The starting design is a 113-residue nanobody (VHH) modelled against the molybdopterin synthase sulfur carrier subunit from the Bacteroidota/Chlorobiota group.

Target sequence: MATIQIPTPLRKYTNQQSKIEVQENNVEKAIQQLVSEYPEIKENLLDENGNIRSYINVFVGDNNIKSLDKEQTVIKEHDLVNIVPAIAGGSHYYQPCIEC

Starting design: QVQLQESGGGLVQPGGSLRLSCAASGTTIKNKPLGWYRQAPGKERELVASILRFDVPFYAESVEGRFTISRDNVKNTLYLQMNSLKPEDTAMYYCRDLATDSWGQGTQVTVSS

Predicted complex (target, then binder):
């Protein structure tokens, strides 16, 4: 199983859980499982079309999925998926705040 | 057209406090994802704090516990309360509409003895 790490301010939407285990094999399905189990987090994560909002960054390990296959990015067993809102703009690698 | 105007910067001694304001016009800020960024000379802009839909706040680790982001929907204004200021907080501070990628012009904060 892979793990989605929930940033502290959003944990009120996941029953105070910091980590949600997922059995899905890509980011899109993993986020859909998360939203299905915890519907209240959806409004901060997904737009009206079901896409990840442009100001929400998703990391698999140290890599932003925008630099990989985006929502189709493969996730493997024991991968960590971090949800990181609002990082600096530009083309360079961003610094996520894992525990903020 | 969304317009953002920062104010409240200035010169302050270490340990002091400032409150930055970002007045928005051309839209209402309720539930908009907004953020404060800063840029020190020779560095890239970095996130300081953001406030998402439903007033969910996020902070950079370097300012956690010292800074507080908030908004006033009646005044249509975003705030950053900065306490326990340090010389390393010296920077130009910008507000940003995270959804539209709109920026204000900035307000200078200088922390110096």
């Amino acid at each position: 199983m892979a793990t989605i790490q929930i940033p502290t301010p959003l944990r009120k939407y996941t029953n105070q859980q910091s980590k949600i285990e997922v059995q899905e094999n890509n980011v899109e399905k993993a986020i859909q499982q998360l939203v299905s189990e915890y519907p209240e987090i959806k409004e901060n994560l997904l737009d009206e079309n079901g896409n990840i909002r442009s100001y929400i960054n998703v990391f698999v390990g140290d890599n932003n999925i925008k630099s990989l296959d985006k929502e189709q990015t493969v996730i493997k067993e024991h991968d960590l998926v971090n949800i990181v809102p609002a990082i600096a703009g530009g083309s360079h690698y961003y610094q996520p705040c894992i525990e903020c | 057209q969304v317009q953002l105007q920062e104010s409240g910067g200035g010169l302050v001694q270490p340990g002091g406090s400032l409150r930055l304001s970002c007045a928005a016009s051309g839209t209402t800020i309720k539930n908009k994802p907004l953020g404060w960024y800063r840029q020190a000379p020779g560095k890239e802009r970095e996130l300081v704090a953001s406030i998402l839909r439903f007033d969910v706040p996020f902070y950079a680790e370097s300012v956690e516990g010292r800074f507080t982001i908030s908004r006033d929907n009646v005044k249509n204004t975003l705030y950053l309360q900065m306490n326990s200021l340090k010389p390393e907080d010296t920077a130009m501070y910008y507000c940003r509409d995270l959804a539209t990628d709109s920026w204000g012009q900035g307000t200078q904060v200088t922390v110096s003895s």

All structures and shifts in binding are computational predictions, unconfirmed by measurement. Numbering runs sequentially along each chain, without an antibody scheme.

CDR2 supplies much of the interface. Binder Val56 lies against target Pro9, Leu10 and Tyr13, and binder Phe58 covers target Pro7, Pro9, Leu10 and Pro85. Binder Arg53 and Phe54 meet target Glu43, while binder Pro33, Leu52 and Leu98 gather around target Tyr55. Framework Tyr37 and Leu47, with CDR3 Arg96, contact the target loop from Ala86 to Ala88. Each candidate is built on the best design so far, the incumbent.

## Candidate 1

With p.Arg53Phe in place, the nanobody is predicted to bind worse. Binder Arg53 makes a salt bridge with target Glu43 and a backbone hydrogen bond to Asn44, though it sits near the target's like-charged Arg53. Losing the bridge may be costly in this background, but the variant has no reliable pose to inspect.

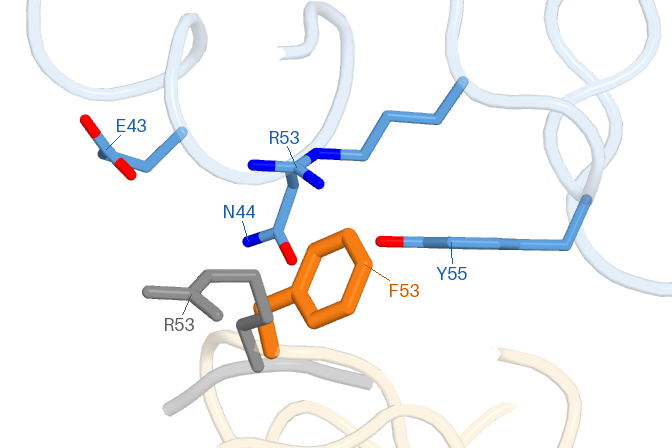
p.Arg53Phe overlaid on the earlier pose, with the old side chain gray, the new one orange, and target Glu43, Asn44, Arg53 and Tyr55 blue. Dashes in these pictures mark polar contacts in a single prediction; only those that persist from model to model count as bonds in the text.

## Candidate 2

Modelled with the target, p.Arg53Phe + p.Val56Ile seems a weaker binder. The salt-bridging arginine goes again, and the binder side chain facing target Pro9, Leu10 and Tyr13 grows by a carbon. The extra bulk does not rescue the phenylalanine, and the new contacts are uncertain.

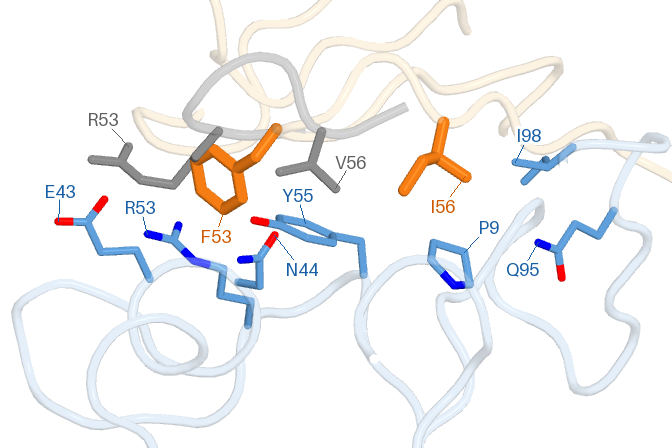
p.Arg53Phe + p.Val56Ile, with target residues including Pro9, Glu43, Asn44 and Arg53.

## Candidate 3

One would expect p.Phe58Ser + p.Leu98Phe to bind far more weakly than the incumbent. Small, polar serine replaces the ring covering the target's proline-rich patch, while a larger ring replaces the leucine against target Tyr55 and Ala86. Lost packing or crowding could be responsible, but no dependable pose emerges.

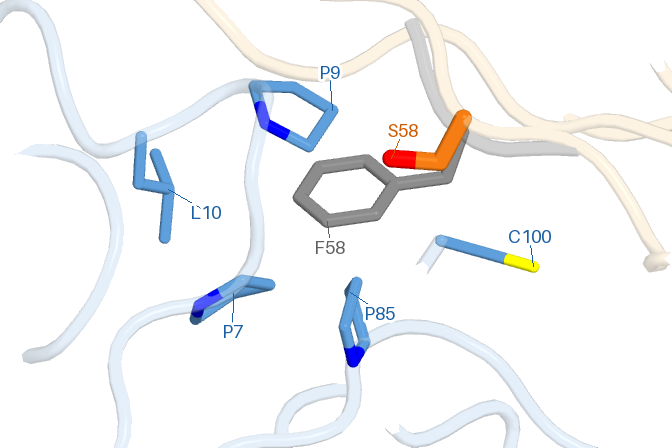
p.Phe58Ser overlaid on the earlier pose, with target Pro7, Pro9, Leu10 and Pro85.

## Candidate 4

Following p.Pro33Glu + p.Tyr59Ser, predicted binding is impaired. Binder Pro33 in CDR1 rests on target Tyr55, whereas binder Tyr59 only grazes target Cys97 and Cys100. A flexible, charged glutamate may suit the tyrosine ring less than proline does, although the pose is unresolved and neither change is isolated.

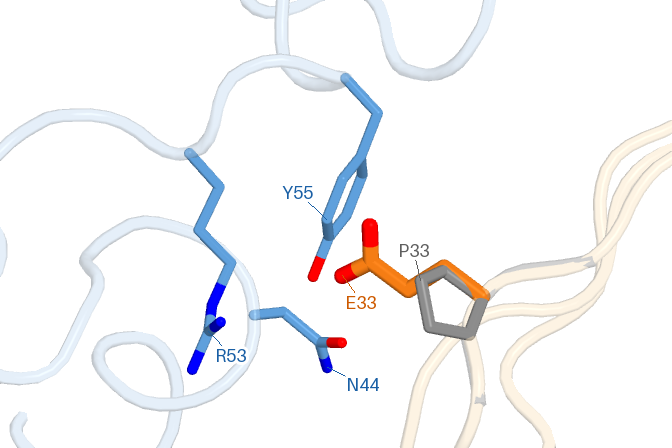
p.Pro33Glu overlaid on the earlier pose, with target Asn44, Arg53 and Tyr55.

## Candidate 5

With p.Val56Ile alone, the model suggests about the same binding. Isoleucine, also branched and nonpolar, keeps valine's contacts with target Pro9, Leu10 and Tyr13. The backbone hydrogen bond from binder Arg53 to target Asn44 drops out without an evident net cost. The starting design remains the incumbent.

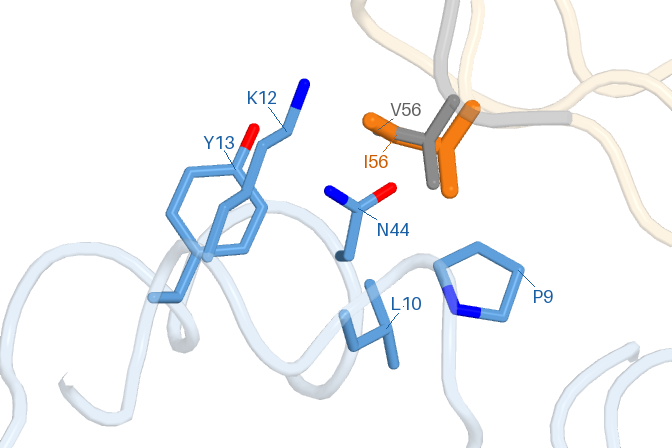
p.Val56Ile, with target Pro9, Leu10, Lys12, Tyr13 and Asn44.

## Candidate 6

The p.Phe54Tyr + p.Leu98Ile variant, as modelled, appears to be a weaker binder. The ring against target Glu43 gains a hydroxyl, and the side chain against target Tyr55 and Ala86 now branches closer to the backbone. Either conservative swap might disturb the fit, but the variant cannot be placed with confidence.

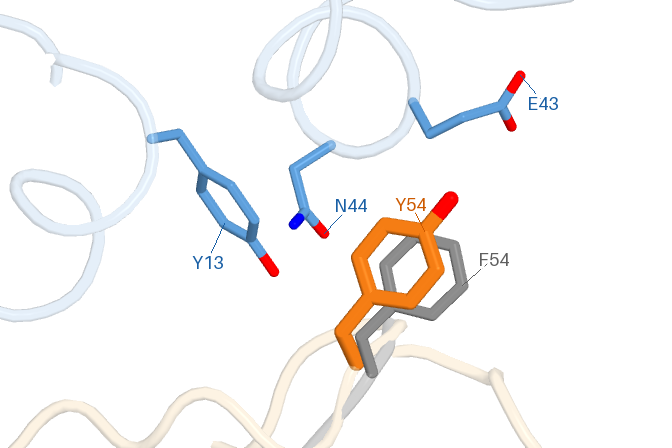
p.Phe54Tyr overlaid on the earlier pose, with target Tyr13, Glu43 and Asn44.

## Candidate 7

One would expect p.Pro57Val to bind more tightly than the incumbent. Proline and valine both merely brush target Pro9, so the contacts do not explain the gain. Releasing proline's backbone constraint may help the neighbouring binder Val56 and Phe58 settle. The change is carried forward.

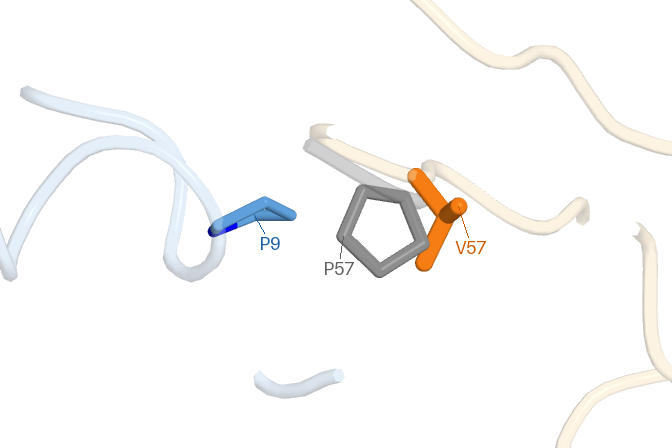
p.Pro57Val, with target Pro9.

## Candidate 8

After p.Tyr59Pro + p.Ala99Gly, computed binding is essentially unchanged. Binder position 59 goes from no stable contact to a faint one with target Cys100. Without alanine's methyl group, binder position 99 gives up its packing on target Tyr55 and only skims it and Ser54. Binder Val56 also loses target Leu10. Neither change is kept.

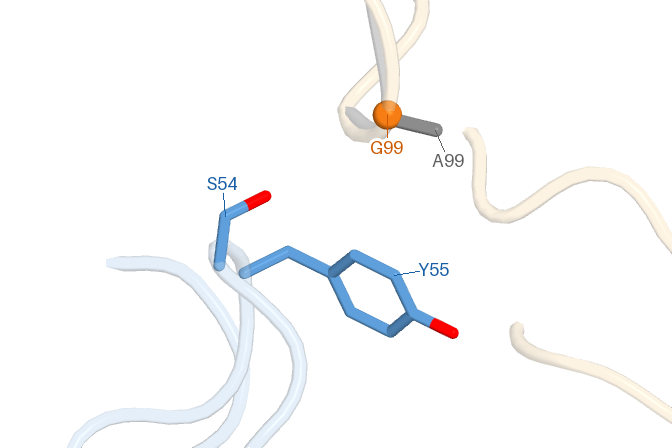
p.Ala99Gly, with target Ser54 and Tyr55.

## Candidate 9

With p.Leu52Phe in place, the nanobody is predicted to bind far worse. In the incumbent, binder Leu52 sits against target Tyr55. The variant yields no trustworthy pose, but a reasonable inference is that this site needs leucine's shape, which a broad, rigid ring cannot reproduce.

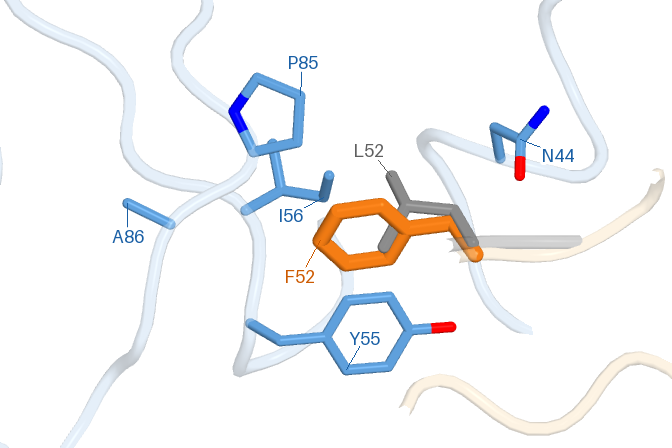
p.Leu52Phe, with target Asn44, Tyr55, Ile56, Pro85 and Ala86.

## Candidate 10

Modelled in the complex, p.Arg53Phe + p.Tyr59Arg seems a stronger binder. Binder Phe53 gives up the salt bridge but lies against target Glu43, Asn44 and Arg53, keeps the backbone hydrogen bond to Asn44, and removes a close pairing of positive charges. Binder Arg59 grazes target Cys100, where tyrosine had no lasting contact. Binder Tyr37 trades packing on target Ile87 for a hydrogen bond to the Ala86 backbone, and binder Ala99 loses its packing on target Tyr55.

Since p.Arg53Phe alone is unfavourable in the starting design, its value probably depends on binder Val57, Arg59 or both. Both new changes join the incumbent.

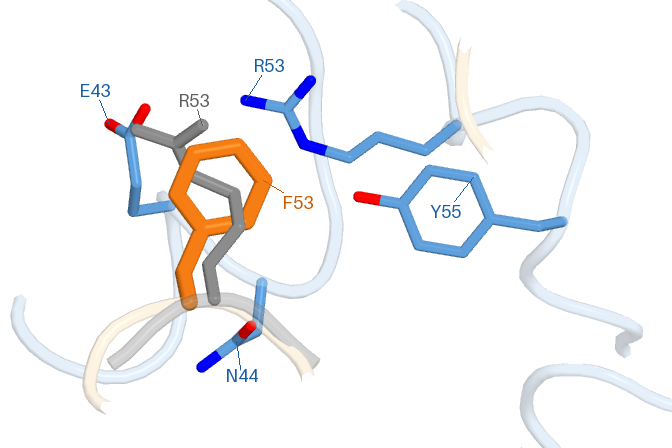
p.Arg53Phe, with target Glu43, Asn44, Arg53 and Tyr55.

## Candidate 11

The p.Leu52Pro variant would be expected to bind far more weakly than the incumbent. Binder Leu52 now spans target Tyr55 and Pro85. Proline has less reach and restricts the backbone, so it may both remove packing and distort CDR2, though its placement is uncertain.

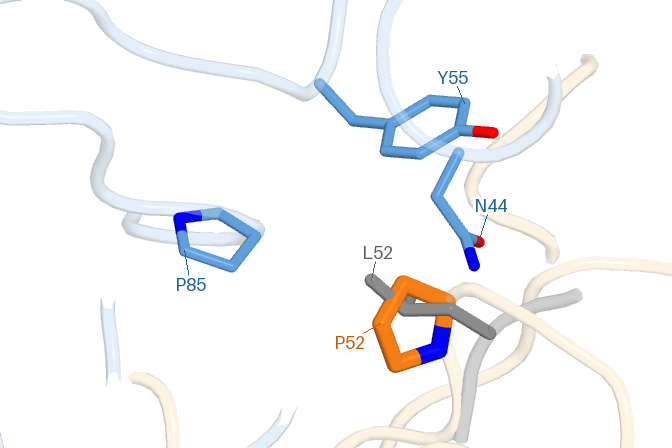
p.Leu52Pro overlaid on the earlier pose, with target Asn44, Tyr55 and Pro85.

## Candidate 12

Following p.Phe58Leu + p.Leu98Val, predicted binding falls sharply. Both side chains stay hydrophobic but shrink, one at the target's proline-rich patch and the other at target Tyr55 and Ala86. They may no longer fill these sites, but there is no reliable pose and their effects cannot be separated.

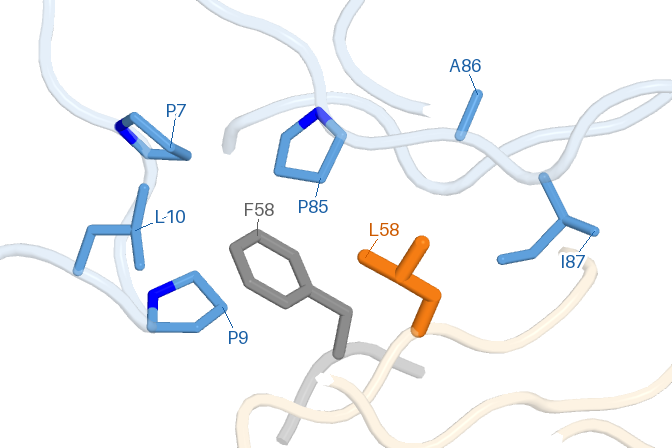
p.Phe58Leu, with target residues including Pro7, Pro9, Leu10 and Pro85.

## Candidate 13

With p.Phe54His in place, the model points to better binding. Binder Phe54 simply leans on target Glu43, whereas histidine forms a hydrogen bond to it. A ring that can donate a hydrogen bond is plausibly the better partner for a carboxylate. His54 is carried forward.

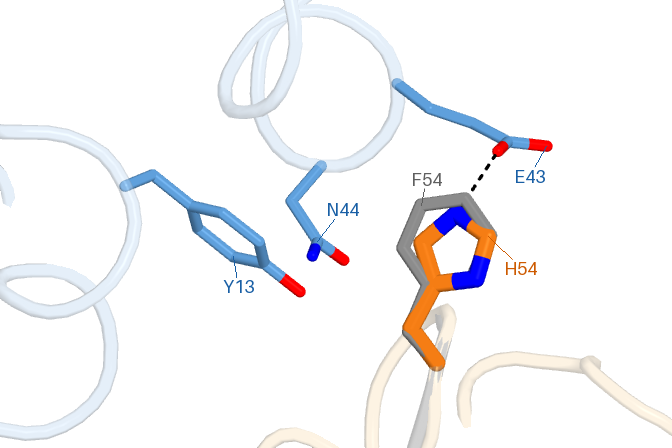
p.Phe54His, with target Tyr13, Glu43 and Asn44.

## Candidate 14

The modelled p.Val57Phe + p.Phe58Leu variant looks like a weaker binder. Despite its size, binder Phe57 still only brushes target Pro9. Binder Leu58 keeps target Pro9 and Pro85 but loses Pro7 and Leu10, which is the likelier source of the decline. Added packing of binder Leu52 on target Tyr55, and of binder Leu98 on target Ala86, does not compensate.

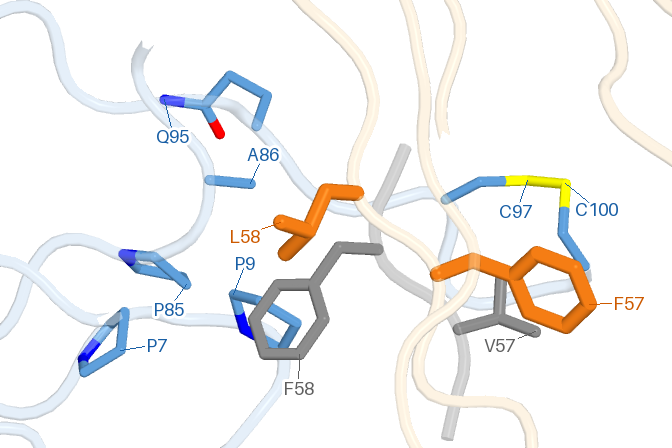
p.Val57Phe + p.Phe58Leu, with target residues including Pro7, Pro9, Pro85 and Ala86.

## Candidate 15

One would expect p.Ala99Glu + p.Thr100Ser to bind more tightly than the incumbent. Binder Ala99 only skims target Ser54 and Tyr55, but glutamate reaches target Arg53 and forms a salt bridge. Binder position 100 has no stable contact before or after. The charge pair is the likely explanation, though it is not tested alone, and both changes are kept.

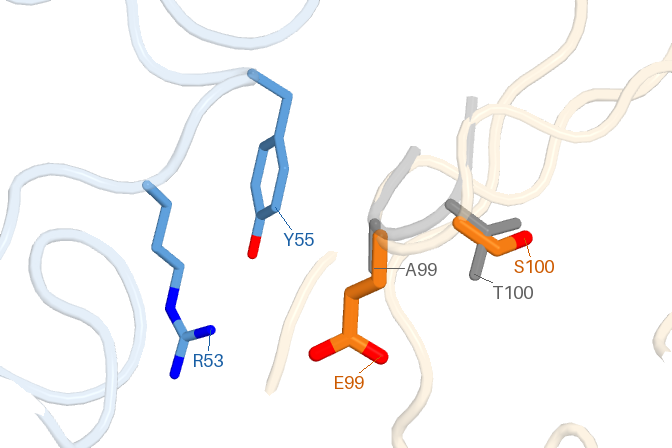
p.Ala99Glu + p.Thr100Ser, with target Arg53 and Tyr55.

## Candidate 16

After p.Leu52Asn + p.Val56Met, computed binding is severely impaired. A polar amide replaces the leucine against target Pro85, and a long, flexible chain replaces the compact valine against target Pro9, Leu10 and Tyr13. The pose is unresolved. Earlier replacements of binder Leu52 cast suspicion on asparagine, but methionine may contribute.

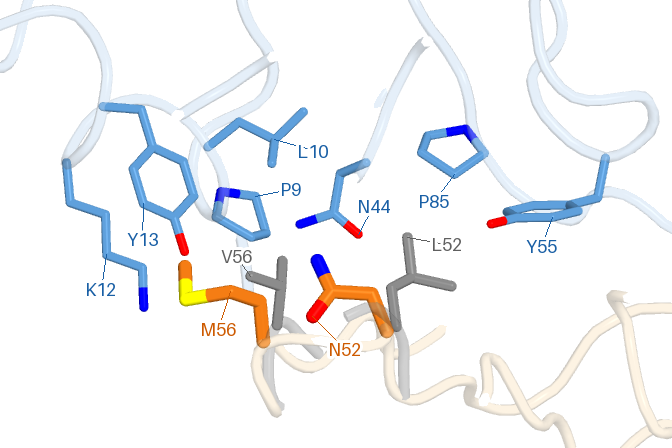
p.Leu52Asn + p.Val56Met overlaid on the earlier pose, with target residues including Pro9, Tyr13, Tyr55 and Pro85.

## Candidate 17

With p.Val57Trp + p.Arg59Leu in place, the nanobody is predicted to bind far worse. Both original residues touch the target only lightly. Binder Trp57 still just grazes target Pro9, binder Leu59 gains a backbone hydrogen bond to target Tyr93, and binder Glu99 gains packing on target Tyr55. However, binder Tyr37 loses its hydrogen bond to target Ala86, and binder Leu52 leaves target Pro85. These central losses may outweigh the gains.

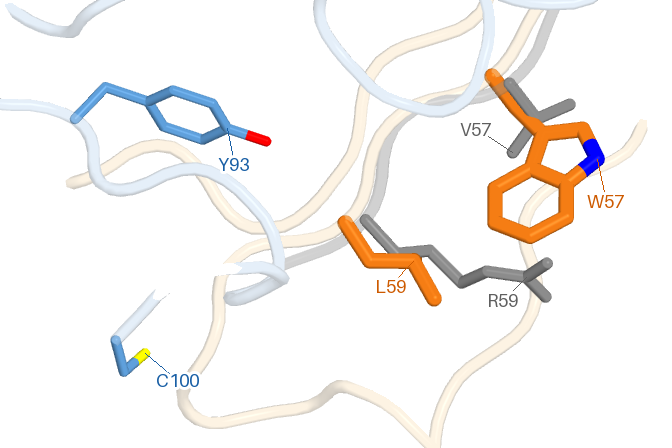
p.Val57Trp + p.Arg59Leu, with target Tyr93 and Cys100.

## Candidate 18

Modelled with the target, p.Phe53Pro seems a much weaker binder. Proline still meets target Glu43 but loses the packing on Asn44 and Arg53. The backbone hydrogen bond to target Asn44 also goes, perhaps because proline lacks an amide hydrogen or reshapes the loop. Binder Asn31 and His54 gain contacts with target Glu43, while binder Leu47 loses target Ala86.

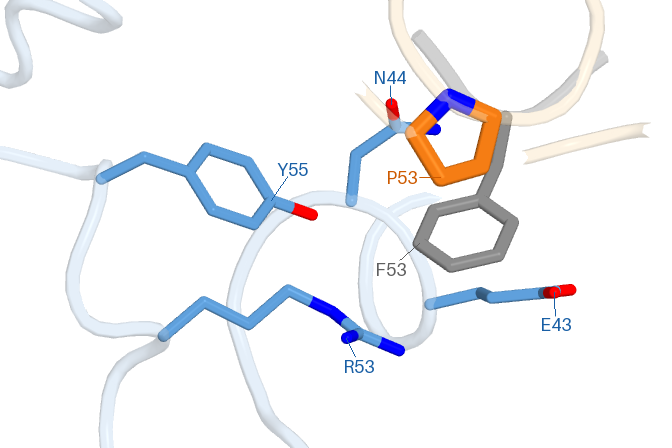
p.Phe53Pro, with target Glu43, Asn44, Arg53 and Tyr55.

## Candidate 19

One would expect p.Val56Ile + p.Arg96Leu to bind far more weakly than the incumbent. Binder Ile56 retains target Pro9, Leu10 and Tyr13, and this change was neutral alone in an earlier background, which points to p.Arg96Leu. Yet binder Arg96 only grazes target Ile87 here, and leucine has no stable contact, so the contacts hardly explain so large a drop.

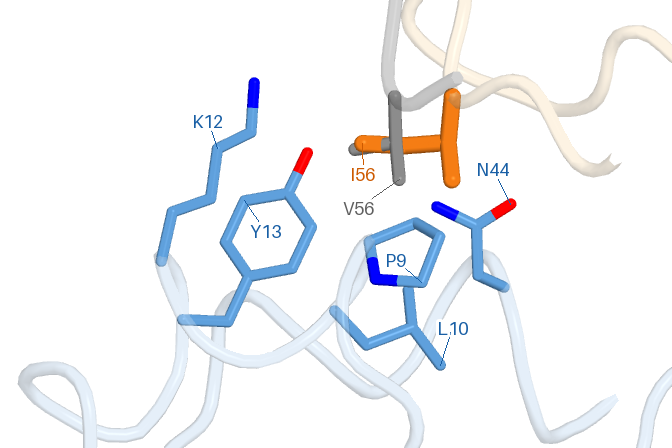
p.Val56Ile, with target Pro9, Leu10, Lys12, Tyr13 and Asn44.

## The final incumbent

Candidate 15 is the best design overall, carrying p.Arg53Phe + p.Phe54His + p.Pro57Val + p.Tyr59Arg + p.Ala99Glu + p.Thr100Ser. It is predicted to bind far better than the starting design, and its interface is modelled with confidence.

Final sequence: QVQLQESGGGLVQPGGSLRLSCAASGTTIKNKPLGWYRQAPGKERELVASILFHDVVFRAESVEGRFTISRDNVKNTLYLQMNSLKPEDTAMYYCRDLESDSWGQGTQVTVSS

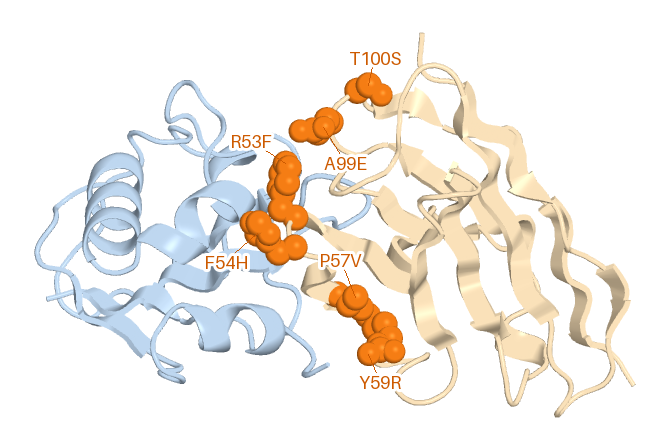
The whole final complex, with the target pale blue, the binder pale orange, and side chains that differ from the start as orange spheres.

## What this target wants

The predictions favor a closely fitted nonpolar core. On the binder, that means aromatic Phe58 over target Pro7, Pro9, Leu10 and Pro85, valine or isoleucine at position 56, and leucine at 52. Binder Pro33 and Leu98 on target Tyr55 also look worth keeping, although they are only changed alongside other residues. Framework Tyr37 and Leu47 hold the target's Ala86 to Ala88 loop.

Around that core, the models favor partners for the target's charges: a hydrogen-bonding histidine at binder position 54 for target Glu43, and probably an acid at binder position 99 for target Arg53. Binder Phe53 is favored only in designs that also carry Val57 and Arg59, so a rejected change can merit another try once its neighbours differ.

On the binder, the predictions argue against replacing Leu52, shrinking Phe58 or putting proline at 53. Less certainly, they disfavor large aromatics at 57 and the loss of Arg96, even though both positions make little direct contact with the target.